The target is a retrotransposon Copia-like N-terminal domain-containing protein from Pentapetalae, with this sequence: MAIVNLLPPSKGDHPGHLLVPIKLNRTNYPYWSKSMIHALTAKNKIGFINGSIEQPSEKDQPTEYTLWNQRNNMILSWLTHSVEPDLAKGVIHAKTAYQVWEDFKDQFS

The starting design is a helical minibinder of 83 residues: SEAERRRRKQRRELRGLARFFEMLIAKFQRKVARGEADDEETQQQMENLRDFIRAQYEEARAAGFDRIARRLLRQYRQVEALL

Predicted starting complex, target first:
Amino acid sequence: MAIVNLLPPSKGDHPGHLLVPIKLNRTNYPYWSKSMIHALTAKNKIGFINGSIEQPSEKDQPTEYTLWNQRNNMILSWLTHSVEPDLAKGVIHAKTAYQVWEDFKDQFS
Amino acid sequence: SEAERRRRKQRRELRGLARFFEMLIAKFQRKVARGEADDEETQQQMENLRDFIRAQYEEARAAGFDRIARRLLRQYRQVEALL
């Protein structure tokens, strides 16, 4: 089982702030996505959007499950704040940052 | 060849990023000029931009795109001067 980064959010991890200095729109996905990948890699969170950090079993690993959900929800919040409002509909209904990222990739790449 | 296609795509993407950075730098320069850049969020955004430009500079250097690398280095310095 891969070791998951379950440390508490670092001091720079504010769910309400823009992680990338502009919002995703229909014209800037290549630049926005590269900027977002860079930012998430620097925070050791890239595994949540590329799928390498899988959700643990709630039954078998309840503490890790709770921490994973906290990290996933933080990244969902960043993604929500990082898109223009007309694109936010899909993010609101998604349960995982991985799903949101794959949806953006399919829609805009 | 496939390698030539990937290299041309990489060069185009880096040029597009440099134009994108130019727009963002102008935005931050105006915020600084208006005295509106001292808050923690704006400072963090400028630091993130600087670090992202640095990463693209390193990629351009590694690829041998000297003109693009020089442009990115100038942009890095422009953002650093605002901090």
């Amino acid at each position: 089982m891969a070791i998951v980064n379950l440390l508490p959010p670092s001091k720079g991890d504010h769910p309400g702030h823009l992680l990338v200095p502009i919002k995703l729109n229909r014209t800037n996905y290549p630049y926005w996505s590269k900027s977002m990948i860079h930012a998430l890699t620097a925070k050791n969170k890239i595994g949540f959007i590329n799928g390498s950090i899988e959700q643990p079993s709630e039954k078998d690993q309840p503490t890790e499950y709770t921490l994973w959900n906290q990290r996933n929800n933080m990244i969902l919040s960043w993604l929500t704040h990082s898109v223009e409002p007309d694109l936010a509909k899909g993010v609101i209904h998604a349960k995982t940052a991985y799903q949101v990222w794959e949806d953006f990739k399919d829609q805009f790449s | 060849s496939e390698a030539e296609r990937r290299r041309r795509k990489q060069r185009r993407e880096l040029r597009g990023l440099a134009r994108f950075f130019e727009m963002l730098i102008a935005k931050f320069q105006r915020k600084v000029a208006r005295g509106e850049a001292d808050d923690e969020e704006t400072q963090q955004q400028m630091e993130n931009l600087r670090d992202f430009i640095r990463a693209q500079y390193e990629e351009a250097r590694a690829a041998g795109f000297d003109r693009i690398a020089r442009r990115l280095l100038r942009q890095y310095r422009q953002v650093e001067a605002l901090l």

The target's site combines a loop, Gly16 to Lys23, with a helical surface bearing Tyr31, Lys34, Ser35 and His38. Every structure and outcome here is a prediction, untested by experiment. Each candidate mutates the best binder so far, the incumbent.

## Candidate 1: Leu17 and Glu41

Does p.Leu17Lys/p.Glu41Asp undermine the starting design?

Prediction: Yes, it does. Binder Leu17 originally rests against target Tyr31 and Lys34, and binder Glu41 against target His17. The candidate cannot be placed confidently. Lysine may be repelled by target Lys34, though shortening the acid could also matter.

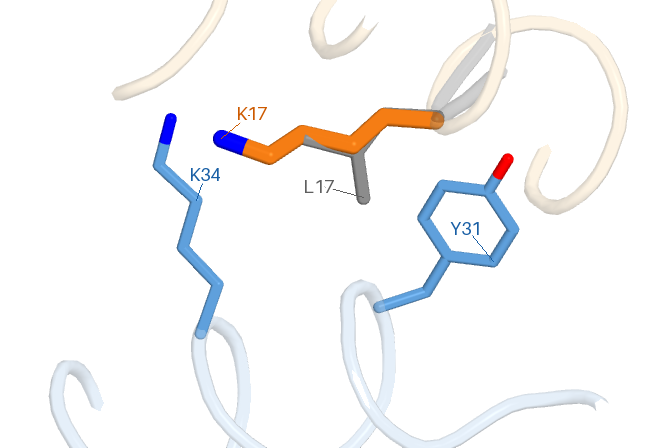
p.Leu17Lys beside target Tyr31 and Lys34, with the old side chain gray, the new orange and target residues blue. Only one of the repeated predictions is pictured each time, with dashes for its possible hydrogen bonds; the text goes by what most predictions agree on, which may be fewer bonds.

## Candidate 2: Phe20 and Ala55

With p.Phe20Ala/p.Ala55Phe, would the binder hold on more firmly?

Prediction: No, less firmly. The binder loses a ring lying against target Ile22 and Tyr31, and gains one where alanine just grazes target His38. No reliable pose emerges, perhaps reflecting a cavity, crowding or both.

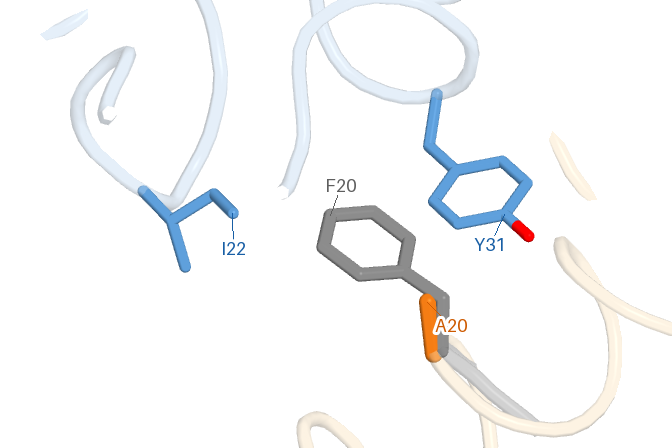
p.Phe20Ala beside target Ile22 and Tyr31.

## Candidate 3: Phe52 and Glu59

True or false: p.Phe52Thr/p.Glu59Lys outperforms the incumbent.

Prediction: False, it underperforms. Binder Phe52 spans target Lys34, Ser35 and His38, probably too much surface for threonine to cover. Binder Glu59 has no steady contact here, but its charge reversal may contribute. The candidate's placement is uncertain.

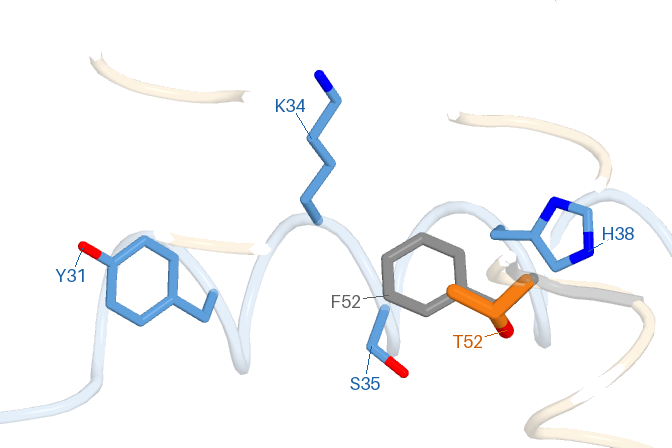
p.Phe52Thr beside target Tyr31, Lys34, Ser35 and His38.

## Candidate 4: Phe28, Phe52 and Gln56

Would binding suffer with p.Phe28Ile/p.Phe52Lys/p.Gln56Asp?

Prediction: Yes, it would. Two contacting rings disappear: binder Phe28 from target Pro21, and binder Phe52 from beside target Lys34, where another positive charge seems unwelcome. Binder Gln56 has no lasting contact to lose. No dependable pose results, and the three effects cannot be separated.

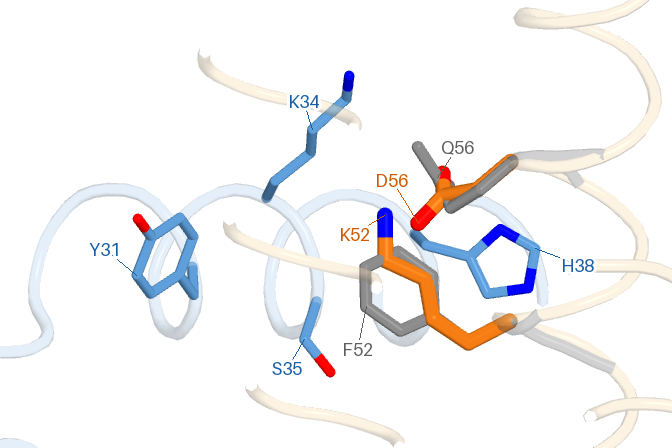
p.Phe52Lys/p.Gln56Asp beside target Tyr31, Lys34, Ser35 and His38.

## Candidate 5: Leu24 and Glu41

Does p.Leu24Gln/p.Glu41Lys undercut what the incumbent does well?

Prediction: Yes, it undercuts it. Binder Leu24 meets target Pro21 and Ile22, a nonpolar patch that probably suits glutamine poorly. The second mutation reverses a charge beside target His17, and the candidate finds no convincing fit.

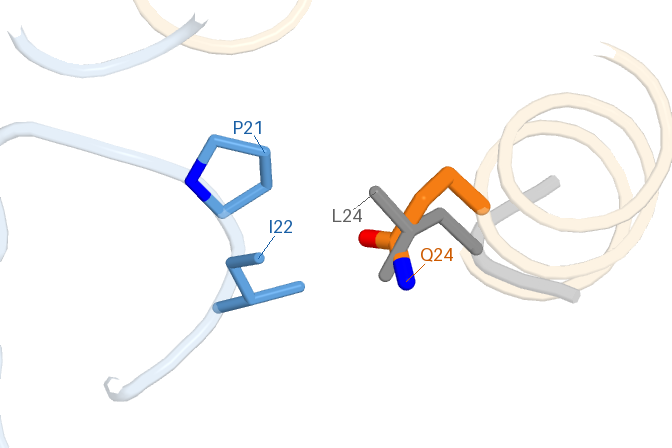
p.Leu24Gln beside target Pro21 and Ile22.

## Candidate 6: Tyr76

Would p.Tyr76Leu give a firmer grip?

Prediction: No, a weaker one. Binder Tyr76, on helix 3, makes no consistent target contact, yet replacing it leaves the pose uncertain. Contacts do not explain this; the tyrosine may support the binder's fold.

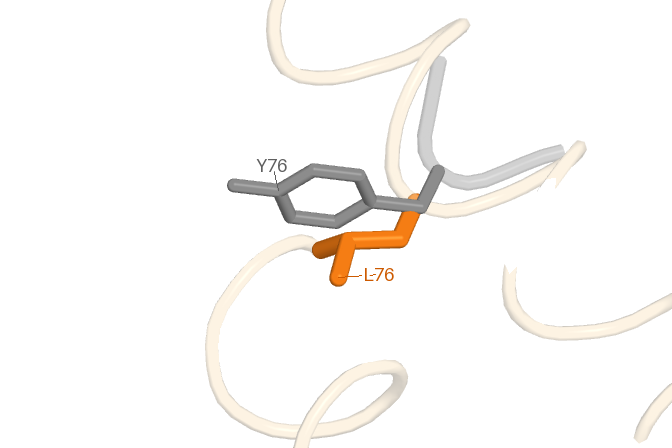
p.Tyr76Leu, with no target residue close enough to draw.

## Candidate 7: Leu17, Phe52 and Glu59

True or false: p.Leu17Tyr/p.Phe52Leu/p.Glu59Ala beats the incumbent.

Prediction: False, it falls short. Tyrosine adds bulk beside target Tyr31 and Lys34, leucine replaces the ring across target Lys34, Ser35 and His38, and alanine removes an acid without a steady target partner. Lacking a trustworthy pose, the cause stays open, though hydrophobicity alone may be insufficient at binder position 52.

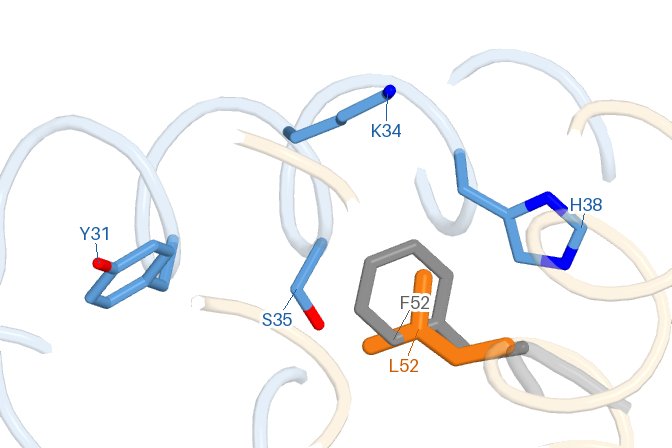
p.Phe52Leu beside target Tyr31, Lys34, Ser35 and His38.

## Candidate 8: Glu22 and Ala26

If the binder takes p.Glu22Ala/p.Ala26Gly, does binding suffer?

Prediction: No, it improves greatly. Neither helix 1 position steadily touches the target before or after, but binder Glu40 gains a hydrogen bond to target His14. The effect looks indirect, and neither mutation can be credited alone. Both carry forward.

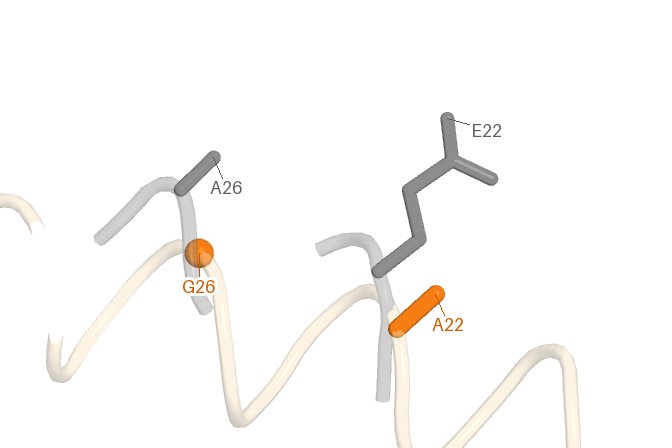
p.Glu22Ala/p.Ala26Gly, with no target residue close enough to draw.

## Candidate 9: Asn48

Does p.Asn48Ala undermine the new incumbent?

Prediction: No, it builds on it. Binder Asn48 only brushes target Leu19, His38 and Ala39, whereas alanine nestles against target Val20 and Pro21 as the pose shifts. A small nonpolar side chain plausibly lets helix 2 settle against the loop.

Binder Glu41 now touches target Leu18, and binder Gln44 packs against and hydrogen-bonds to target His17. In exchange, binder Met23 and Phe28 leave target Ile22 and Pro21, respectively, and the bond to target His14 disappears. The mutation stays.

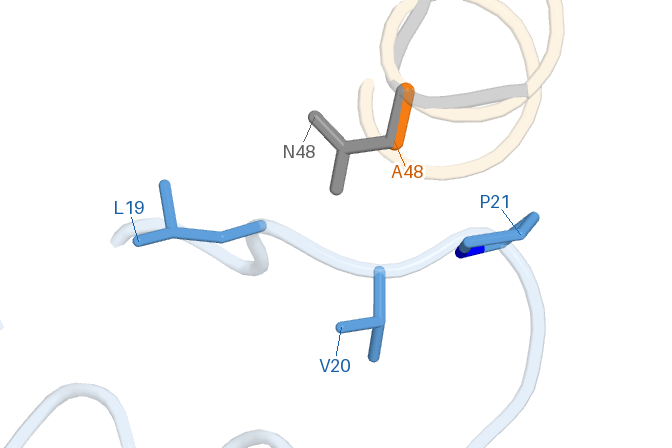
p.Asn48Ala beside target Leu19, Val20 and Pro21.

## Candidate 10: Lys9, Gln56 and Val79

With p.Lys9Glu/p.Gln56Ser/p.Val79Ala, would the binder hold on more firmly?

Prediction: Yes, more firmly. Binder Gln56 skims target Lys34, while serine has no steady target contact, and neither do the other two positions before or after. The contacts leave this gain unexplained. All three mutations join the incumbent.

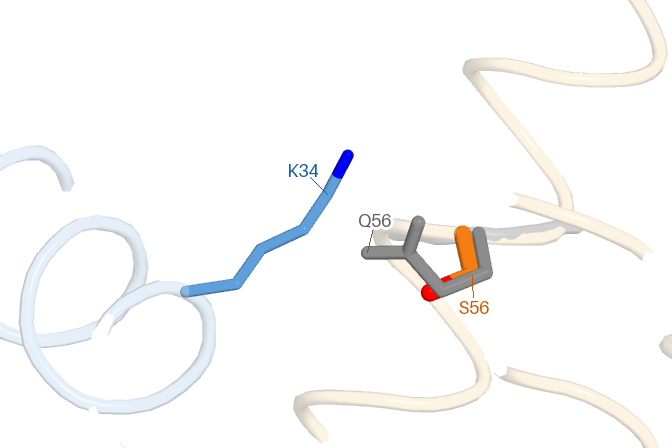
p.Gln56Ser beside target Lys34.

## Candidate 11: Gln44 and Gln45

True or false: p.Gln44Glu/p.Gln45Phe outperforms the incumbent.

Prediction: False, it does far worse. Binder Gln44 and Gln45 hydrogen-bond to the backbone of target Leu18 and Pro21, respectively. In the candidate's different pose, glutamate forms a salt bridge with target Lys43, and phenylalanine lies against target Val20, Ser35 and Ala39. Neither new side chain can donate a hydrogen bond as glutamine does, and their contacts apparently fail to compensate.

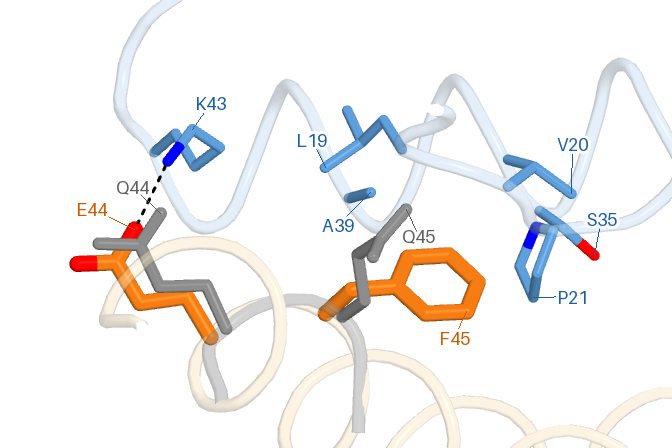
p.Gln44Glu/p.Gln45Phe beside target Leu19, Val20, Pro21, Ser35, Ala39 and Lys43.

## Candidate 12: Glu13, Leu24 and Ala48

Would binding suffer with p.Glu13Leu/p.Leu24Arg/p.Ala48Phe?

Prediction: Yes, severely. Binder Glu13's salt bridge to target Lys34 is removed, arginine brings charge to target Pro21 and Ile22, and a large ring replaces the methyl against target Val20 and Pro21. Any of these could explain why no reliable pose remains.

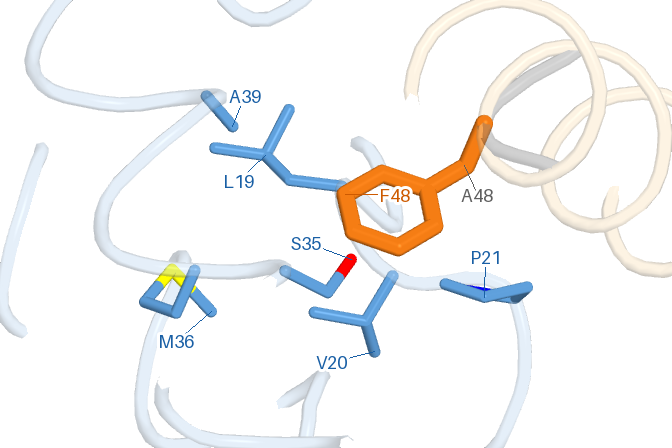
p.Ala48Phe beside target Leu19, Val20, Pro21, Ser35, Met36 and Ala39.

## Candidate 13: Gly16 and Ile53

Does p.Gly16Gln/p.Ile53Val undermine the incumbent?

Prediction: No, it keeps pace. Binder position 16 only grazes target Tyr31 as either glycine or glutamine, and position 53 makes no lasting target contact either way. Neither mutation is kept.

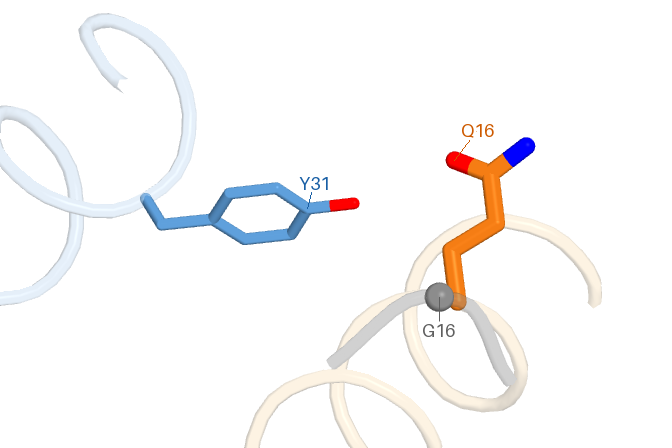
p.Gly16Gln beside target Tyr31.

## Candidate 14: Gly16 and Arg54

Would p.Gly16Gln/p.Arg54Leu tighten the grip?

Prediction: No, it stays about as firm. Glutamine again just brushes target Tyr31, suggesting a tolerant interface edge, while neither residue at binder position 54 steadily engages the target. The incumbent stands.

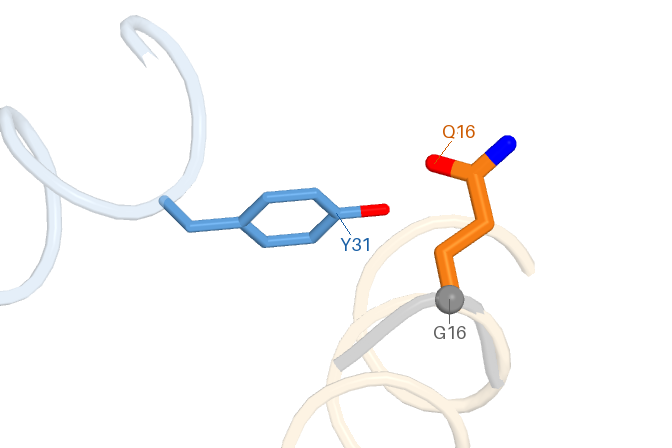
p.Gly16Gln next to target Tyr31.

## Candidate 15: Leu24, Glu41 and Ala48

True or false: p.Leu24Phe/p.Glu41Gln/p.Ala48Met beats the incumbent.

Prediction: False, it falls far behind. Binder Leu24 and Ala48 both meet the loop around target Pro21, so larger replacements may crowd it despite being nonpolar. Glutamine also lacks the charge for binder Glu41's salt bridge with target Lys23. The candidate cannot be positioned with confidence.

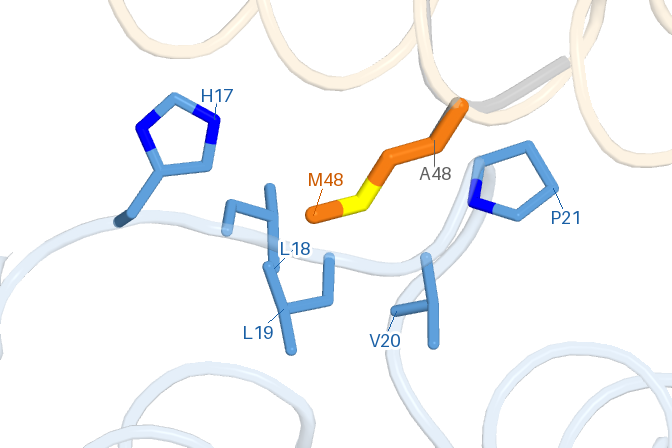
p.Ala48Met beside target His17, Leu18, Leu19, Val20 and Pro21.

## Candidate 16: Glu59

If the binder takes p.Glu59Met, does binding suffer?

Prediction: Yes, it suffers. Binder Glu59 forms a salt bridge with target Lys34, while methionine finds no steady partner. Binder Leu17 also loses contact with that lysine, and binder Gln45 loses its bond to target Pro21's backbone. This lone mutation suggests that the charge pair helps align the wider interface.

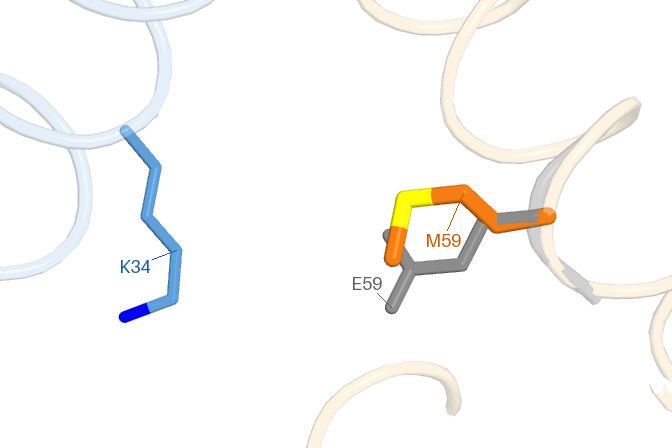
p.Glu59Met beside target Lys34.

## What the predictions favor

The overall best is candidate 10, predicted to bind far better than the start. It carries p.Lys9Glu/p.Glu22Ala/p.Ala26Gly/p.Asn48Ala/p.Gln56Ser/p.Val79Ala.

Its sequence is: SEAERRRREQRRELRGLARFFAMLIGKFQRKVARGEADDEETQQQMEALRDFIRASYEEARAAGFDRIARRLLRQYRQAEALL

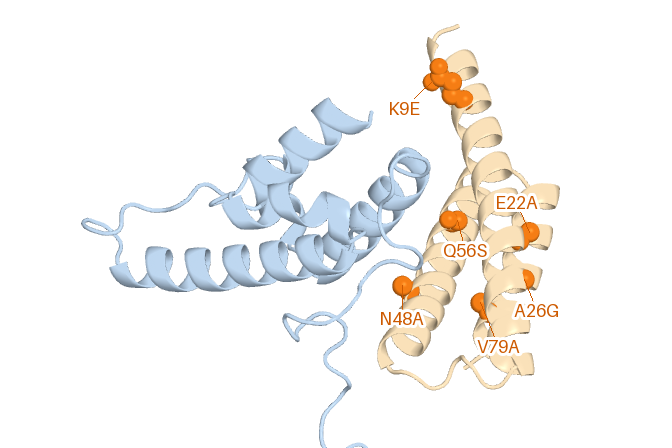
The final complex, with the target pale blue, the binder pale orange and side chains differing from the start as orange spheres.

The predictions favor a nonpolar center. On binder helix 1, Leu17, Phe20 and Leu24 cover target Pro21, Ile22, Tyr31 and Lys34. On helix 2, a small Ala48 and neighboring Leu49 meet the target loop, while aromatic Phe52 and Ala55 face its helical surface.

Around that center, they favor glutamines at binder positions 44 and 45 to bond with the loop's backbone, and glutamates at 13 and 59 for target Lys34 and at 41 for target Lys23. Among these interface choices, only Ala48 and Glu59 are supported by single mutations; the rest rely on modelled contacts or combined changes.

Positions outside the interface also matter, with the predictions favoring binder Tyr76 over leucine and the Ala22 and Gly26 pair over the originals. At the interface, they argue against bulk at binder position 48, polar or larger residues at 24, losing the rings at 20 and 52, and giving up the backbone hydrogen bonds or salt bridges for extra hydrophobic surface.